# Designing a minibinder against a gluconate 2-dehydrogenase subunit 3 family protein

The target was a gluconate 2-dehydrogenase subunit 3 family protein from Gemmatimonadota, possibly a single domain of it: MTTFSRRALLQLAGLAALPSLARAEGATDGWERLVHAQAAQQPPRLFRPDERALVAAVADAILPRTDTPGALDVNVPAFVELITAEWMSEAERTEFRDGLAAFERHAVDGYGLRWPALDPVQRLGELDWASSALDAGVPAKRAYRRLRGHVLHGYLTSERVRRDVLKVRIMPGEYRGDVPVHATPAGSAHGH

The starting design was a 64-residue minibinder: MSDDDDDDDDDEDEAMKEFLEDMDEKAAERAIRVLKTSDDEEELTAAFKAFDQASHRLMKFLYS

Modelled complex:
């Protein structure tokens, strides 16, 4: 589940206004790039250390590093914190942080451990509980769904993940790009 | 304008929000799965395009 504040959408309006037809492709990808760039340049200062540790541990559990990057490898916790600090309304931010506290309390009640101290099996159990349909509207489960949505979005919009997917031969004018395949038809450039 | 008049509109807006959020979540999950299991550039491109479209529809609804 992905939720954005009206403020965040209004900031995007400068990229998606009527002239945005001329910039539509870049503008759609641009707002998440701006969030990632801002999070890297100006570390977020919203979360307490315990909140930051919780978000990092949950993001790692959702998308661990394998032979592909995990959520921690692409700065997802900072993306989540920046969205919470700058792109949620005050009411949304308060509900989210209170819900995260309730989410972690479930683990403390069940295991006597805060989320970073859970082992992988305990983490999966907590994620299965938080994603189950029973009582899906309780604050802890609502906050988890919002967190998960931001984790998936931050991951999928990160530069590293986009490069791996868009192993595109970048035609003239690309800002970065893999090695162009000069005399090769576009079909032959598909990630070979 | 009366605050009480938005109860029926709230139900329909909440149903549409839930639908768009479900579609966005499913598209994101599919894009993750395709990223980690496929080396087919066309399949990868389609999954990320579907994710971008679902995200755009959700954002457009919330922007209203």
């Amino acid at each position: 589940m992905t939720t954005f504040s009206r403020r965040a959408l209004l900031q995007l309006a400068g990229l998606a206004a009527l002239p945005s037809l001329a910039r539509a492709e870049g503008a759609t990808d641009g707002w998440e790039r701006l969030v990632h760039a801002q999070a890297a340049q100006q570390p977020p200062r919203l979360f307490r250390p315990d909140e930051r540790a919780l978000v990092a541990a949950v993001a790692d559990a959702i998308l661990p590093r394998t032979d592909t990057p995990g959520a921690l490898d692409v700065n997802v916790p900072a993306f989540v914190e920046l969205i919470t600090a700058e792109w949620m309304s005050e009411a949304e931010r308060t509900e989210f942080r209170d819900g995260l506290a309730a989410f972690e309390r479930h683990a403390v009640d069940g295991y006597g451990l805060r989320w970073p101290a859970l082992d992988p099996v305990q983490r999966l159990g907590e994620l299965d509980w938080a994603s189950s349909a029973l009582d899906a509207g309780v604050p802890a489960k609502r906050a988890y769904r919002r967190l998960r949505g931001h984790v998936l979005h931050g991951y999928l919009t990160s530069e590293r993940v986009r490069r791996d997917v868009l192993k595109v031969r970048i035609m003239p004018g690309e800002y970065r790009g893999d090695v162009p395949v000069h005399a090769t038809p576009a079909g032959s450039a598909h990630g070979h | 304008m009366s605050d009480d008049d938005d109860d029926d509109d709230d139900d329909e807006d909440e149903a549409m929000k839930e639908f768009l959020e479900d579609m966005d979540e499913k598209a994101a999950e599919r894009a993750i799965r395709v990223l980690k299991t496929s080396d087919d550039e066309e399949e990868l491109t389609a999954a990320f395009k579907a994710f971008d479209q679902a995200s755009h529809r959700l954002m457009k609804f919330l922007y209203s």

The site was mostly helical. The binder's first helix lay along target R148, L152, H153, Y155 and L156. Its second helix shared H153 and L156 and reached target R162, W31 and L10. Nothing was tested at the bench: all structures and effects on binding were computed. Each mutant was built on the baseline, the best design up to that point, and compared with it. All swaps were in the binder.

1. S55->I. S55, in the second helix, only grazed target E32 and H153. On introducing the swap, what we saw was much looser predicted binding. The isoleucine packed against target H153, but the binder shifted. A branched, nonpolar side chain may have been too bulky for this partly polar spot.

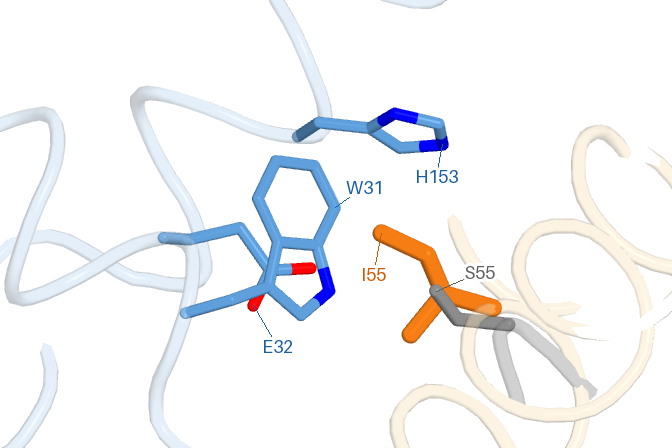
S55->I beside target W31, E32 and H153, with the old side chain gray, the new one orange and target residues blue. Only one of the repeated predictions is pictured each time, with dashes for its possible hydrogen bonds; only those that persist from model to model count as bonds in the text.

2. E41->P/T45->E/Y63->A. In the second helix, E41 brushed target K167, T45 had no stable partner, and Y63 rested on target L10. For this mutant, the predicted affinity improved, and it became the baseline. P41 and E45 both packed against target I170, while A63 only skimmed target L9. As the binder moved, its I32 reached target L152 and its L35 backbone hydrogen-bonded to target R169. Better seating near I170 may have helped, though no single swap could be credited.

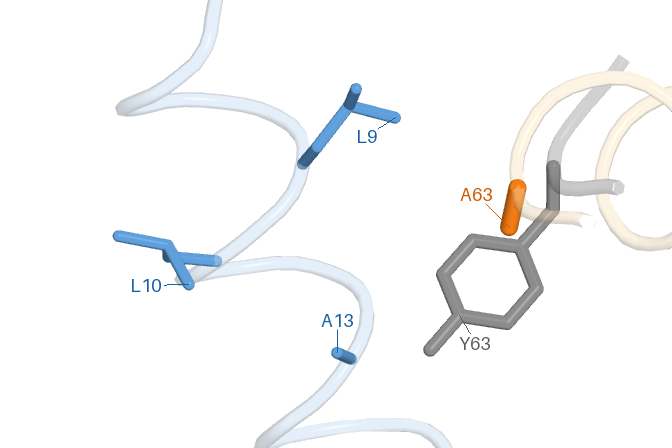
Y63->A beside target L9, L10 and A13.

3. K36->F/F48->Y. K36, in the first helix, hydrogen-bonded to target T68, Y155 and the backbone of P69. F48, in the second, sat against target L156, V161, R162 and L166. Swapped into the baseline, the pair severely impaired predicted binding. The mutant had no reliable placement on the target, so contacts could not show which swap was responsible.

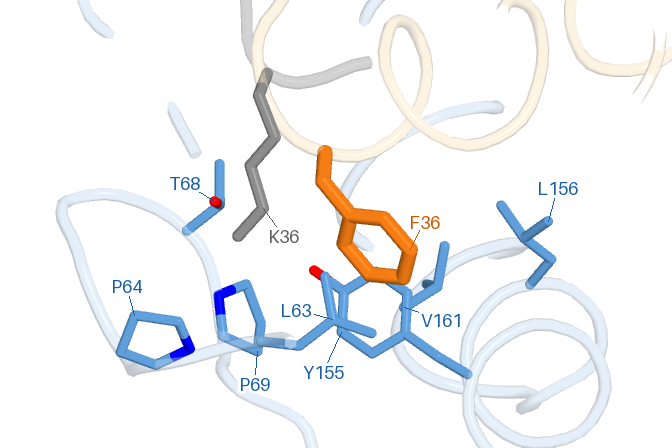
K36->F, overlaid on the earlier pose, near target T68, P69 and Y155.

4. E21->Y/D24->R. In the first helix, E21 lightly touched target T2 and R145, and D24 hydrogen-bonded to target H153. With these swaps, the binder's modelled hold tightened, and both were carried forward. Y21 packed on target R146, while R24 kept the hydrogen bond and also lay against target G149 and H153. The pose changed: binder K17 and E18 formed salt bridges to target E92 and R146, respectively, while binder E25 lost its bridges to target R145 and R148. The added packing and new charge pairs probably outweighed the losses.

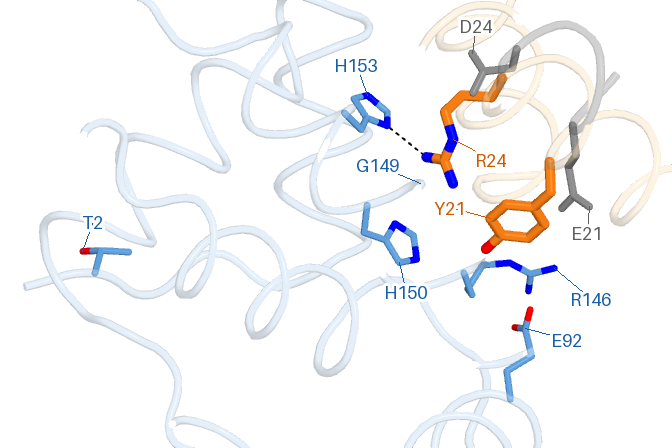
E21->Y/D24->R among target E92, R146, G149 and H153.

5. L44->S/M59->L. In the second helix, L44 had no lasting contact, whereas M59 nestled against target W31, W87 and H153. This mutant was predicted to be a far weaker binder than the baseline. S44 hardly reached target L166, L59 only brushed target W31, and the displaced binder lost its K17 and E18 salt bridges. Methionine's long, flexible chain may have fitted among the rings better than leucine, although the L44 swap could also have contributed.

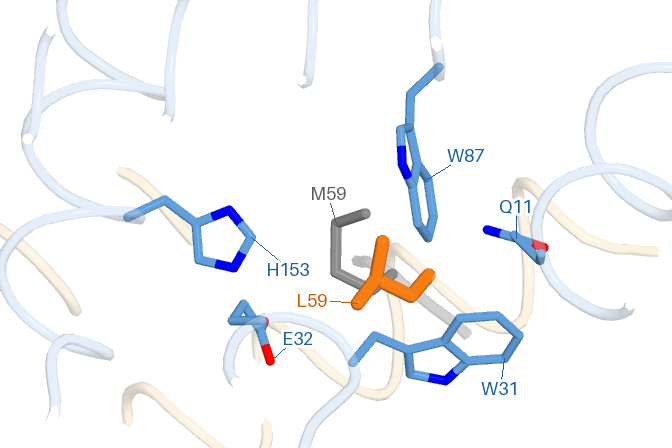
M59->L near target W31, W87 and H153.

6. F48->Y. In this baseline, F48 packed against target L156 and R162. For this binder, the swap hindered predicted binding. Y48 hydrogen-bonded to the backbone of target L156 and packed on target L156 and V165. However, the binder moved, and its E29 and L62 lost contacts with target L152 and R6. Accommodating a hydroxyl in this largely nonpolar patch apparently cost more than the hydrogen bond returned.

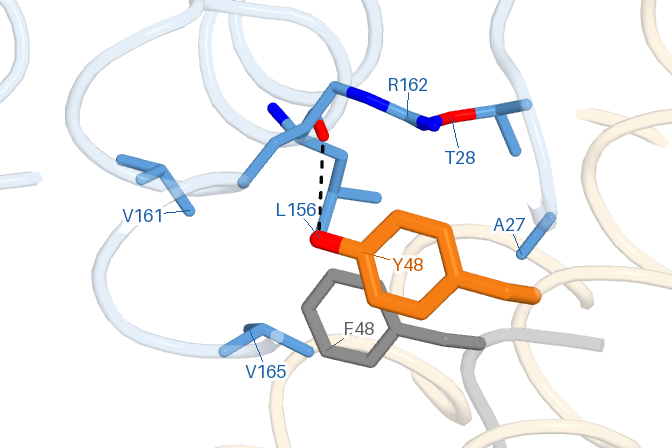
F48->Y among target L156, V161, R162 and V165.

7. Y21->W/K36->L/D52->H. Y21 lay on target R146, and K36 hydrogen-bonded to target T68. D52, in the second helix, formed a salt bridge with target R162 despite the like charge of target D29 nearby. When we introduced all three swaps, we saw far looser computed binding. No dependable pose emerged. Removing the acid opposite R162 was a plausible cause, but it could not be separated from the other swaps.

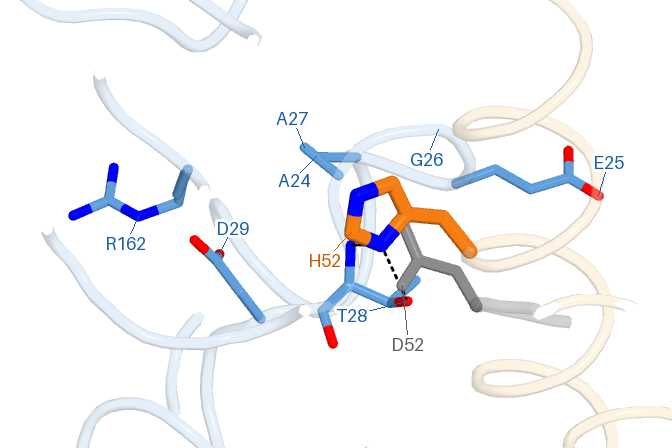
D52->H near target D29 and R162.

8. E45->M. E45 made no consistent contact in this baseline. For this mutant, the predicted affinity held about steady, and the baseline was kept. M45 packed on target I170, so an extra hydrophobic contact here seemed to be worth little.

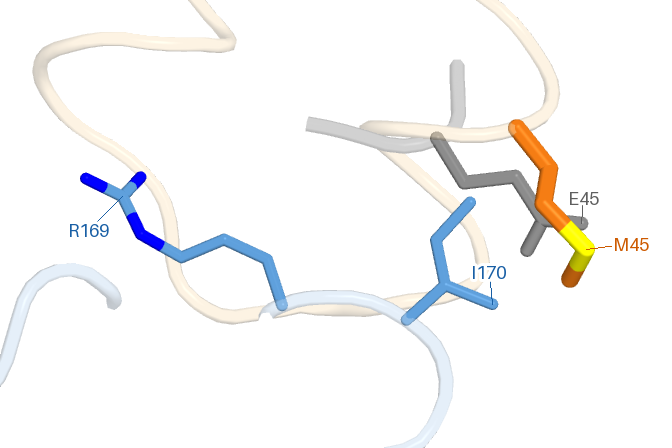
E45->M beside target R169 and I170.

9. A31->L. A31, in the first helix, packed against target L156. Placed in the baseline, the swap greatly impaired modelled binding. Although larger, leucine scarcely touched target L156. The binder shifted, and its R24 traded target H153 for H150. The helix probably needed a small side chain here to sit close to the target.

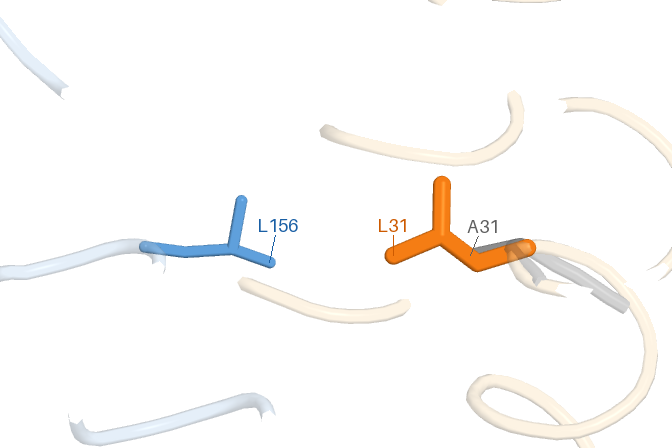
A31->L beside target L156, with the old binder overlaid on the new pose.

10. K36->F. K36 hydrogen-bonded to target T68. With this swap alone, the predicted hold on the target tightened, giving a new baseline. F36 packed against target Y155, binder E25 regained its salt bridge to target R145, and binder H56 met target W31. Aromatic packing apparently more than replaced the hydrogen bond. This suggested that F48->Y had been the liability in mutant 3, though that mutant was built on an earlier baseline.

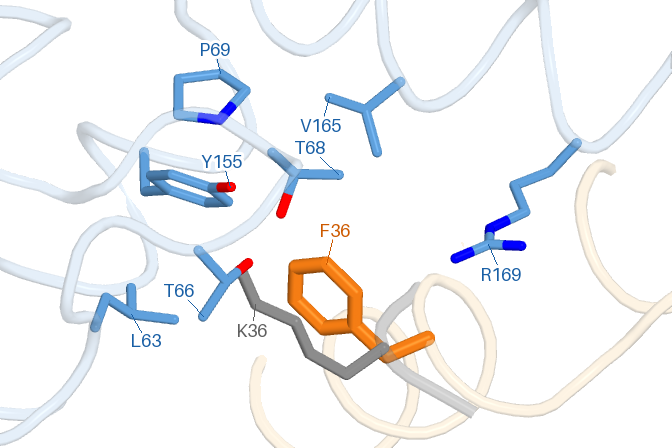
K36->F near target L63, T68 and Y155.

11. E25->H. E25, in the first helix, packed on target R145 and formed salt bridges with target R145 and R146. The mutant was a much weaker predicted binder than the baseline. H25 only grazed target R145, R148 and G149, and the shifted binder also lost the bridge from its E18 to target R146. A mostly neutral histidine presumably could not replace an acid among these arginines.

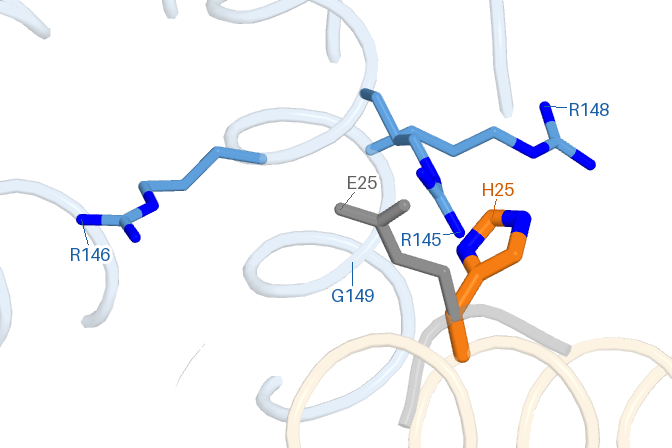
E25->H facing target R145, R146, R148 and G149.

12. D52->G/L62->E. D52 paired with target R162, and the backbone of L62, late in the second helix, hydrogen-bonded to target R6. For this binder, the swaps greatly hindered predicted binding. E62 gained a salt bridge to target R6, but G52 merely brushed target D29, and binder K17, E18 and R24 lost contacts as the pose moved. Glycine removed a charge pair and may have destabilized the helix, though neither swap was tried alone.

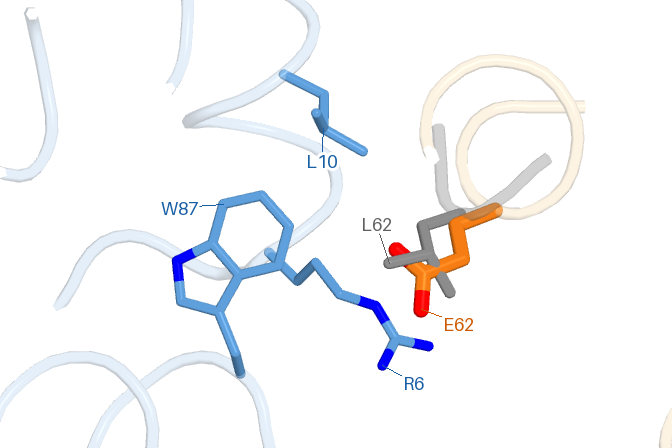
L62->E near target R6, L10 and W87, with the old binder overlaid on the new pose.

13. E29->D. E29, in the first helix, packed on target R148 and L152 and formed a salt bridge with R148. On introducing aspartate, we saw essentially steady predicted binding, and the baseline stayed. The shorter acid gave up the packing, and binder E25 and H56 also lost contacts, but the bridge to target R148 survived. Charge may have mattered more than length here.

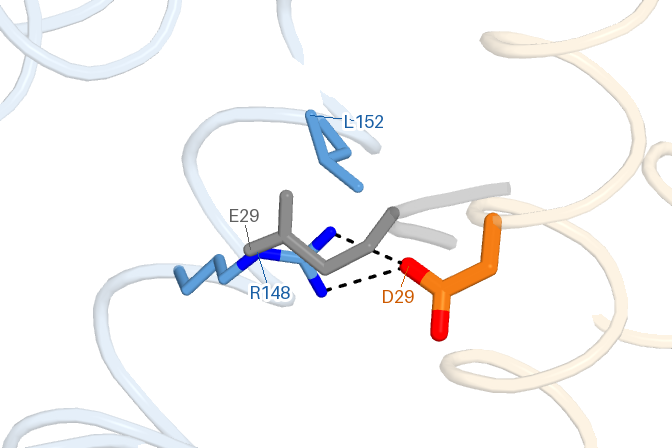
E29->D beside target R148 and L152.

14. P41->D. P41 rested on target I170. For this mutant, the computed affinity was about the same, so proline was retained. D41 made only glancing contact with target R169, suggesting that the packing at position 41 contributed little.

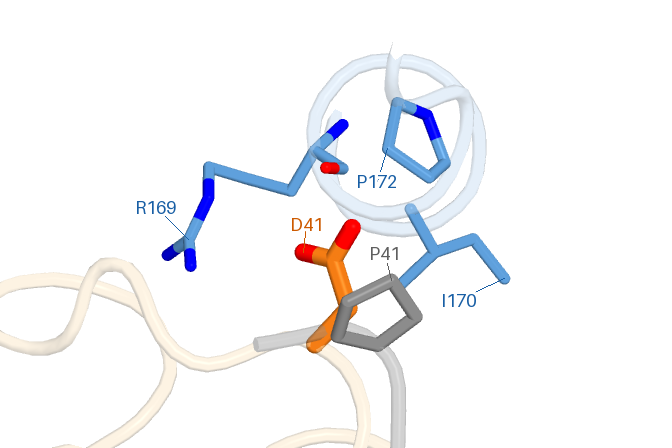
P41->D near target R169, I170 and P172.

15. Y21->H/A28->M/L62->F. Y21 hydrogen-bonded to target E92 and packed on target R146. A28, in the first helix, touched target L152, and the L62 backbone bonded to target R6. Swapped into the baseline, these changes sharply impaired predicted binding. H21 found no stable partner, M28 pressed against target G149, L152 and H153, and F62 met target F4. The binder shifted and lost its K17 and E18 salt bridges. Crowding at position 28 or loss of the tyrosine could have been responsible.

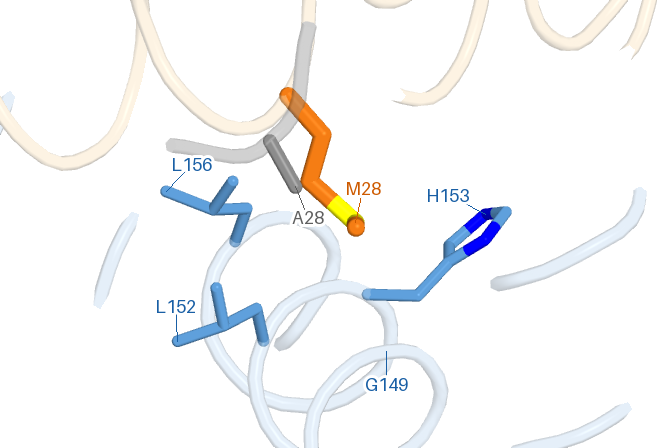
A28->M against target G149, L152, H153 and L156.

The best design was mutant 10, which carried E21->Y/D24->R/K36->F/E41->P/T45->E/Y63->A. It had a confidently modelled interface and was predicted to bind far better than the start.

Its sequence was: MSDDDDDDDDDEDEAMKEFLYDMREKAAERAIRVLFTSDDPEELEAAFKAFDQASHRLMKFLAS

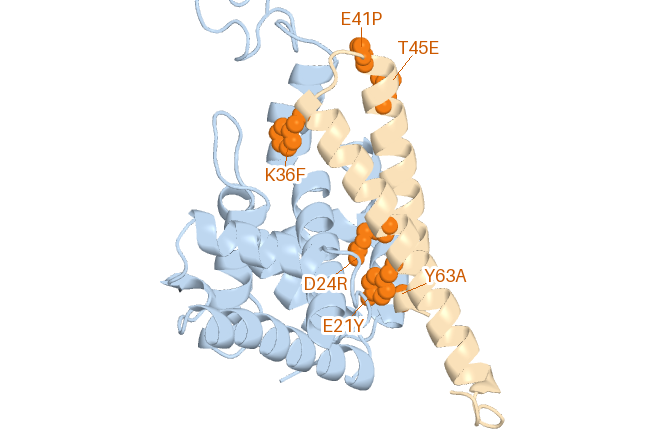
The whole final complex, with the target pale blue, the binder pale orange and side chains that differ from the start as orange spheres.

For this target, the predictions favored a nonpolar core, with binder I32, L35, F48 and F51 covering the surface around target L152, L156 and L166. Phenylalanine suited position 36, against target Y155, and was preferred to tyrosine at 48. Small residues appeared to be needed at binder positions 31 and 55, and possibly 28.

Around that core, the predictions favored acids facing the target's arginines: binder E25 at R145 and R146, either acid at position 29 for R148, and probably D52 at R162. Binder Y21 and R24 were favored as a pair, and M59 among the target's tryptophans looked worth keeping. Positions 41 and 45 tolerated the swaps tried. The main things to avoid were removing those acids and adding bulk where the helices lay close to the target, since a new local contact often came with a shift that broke others.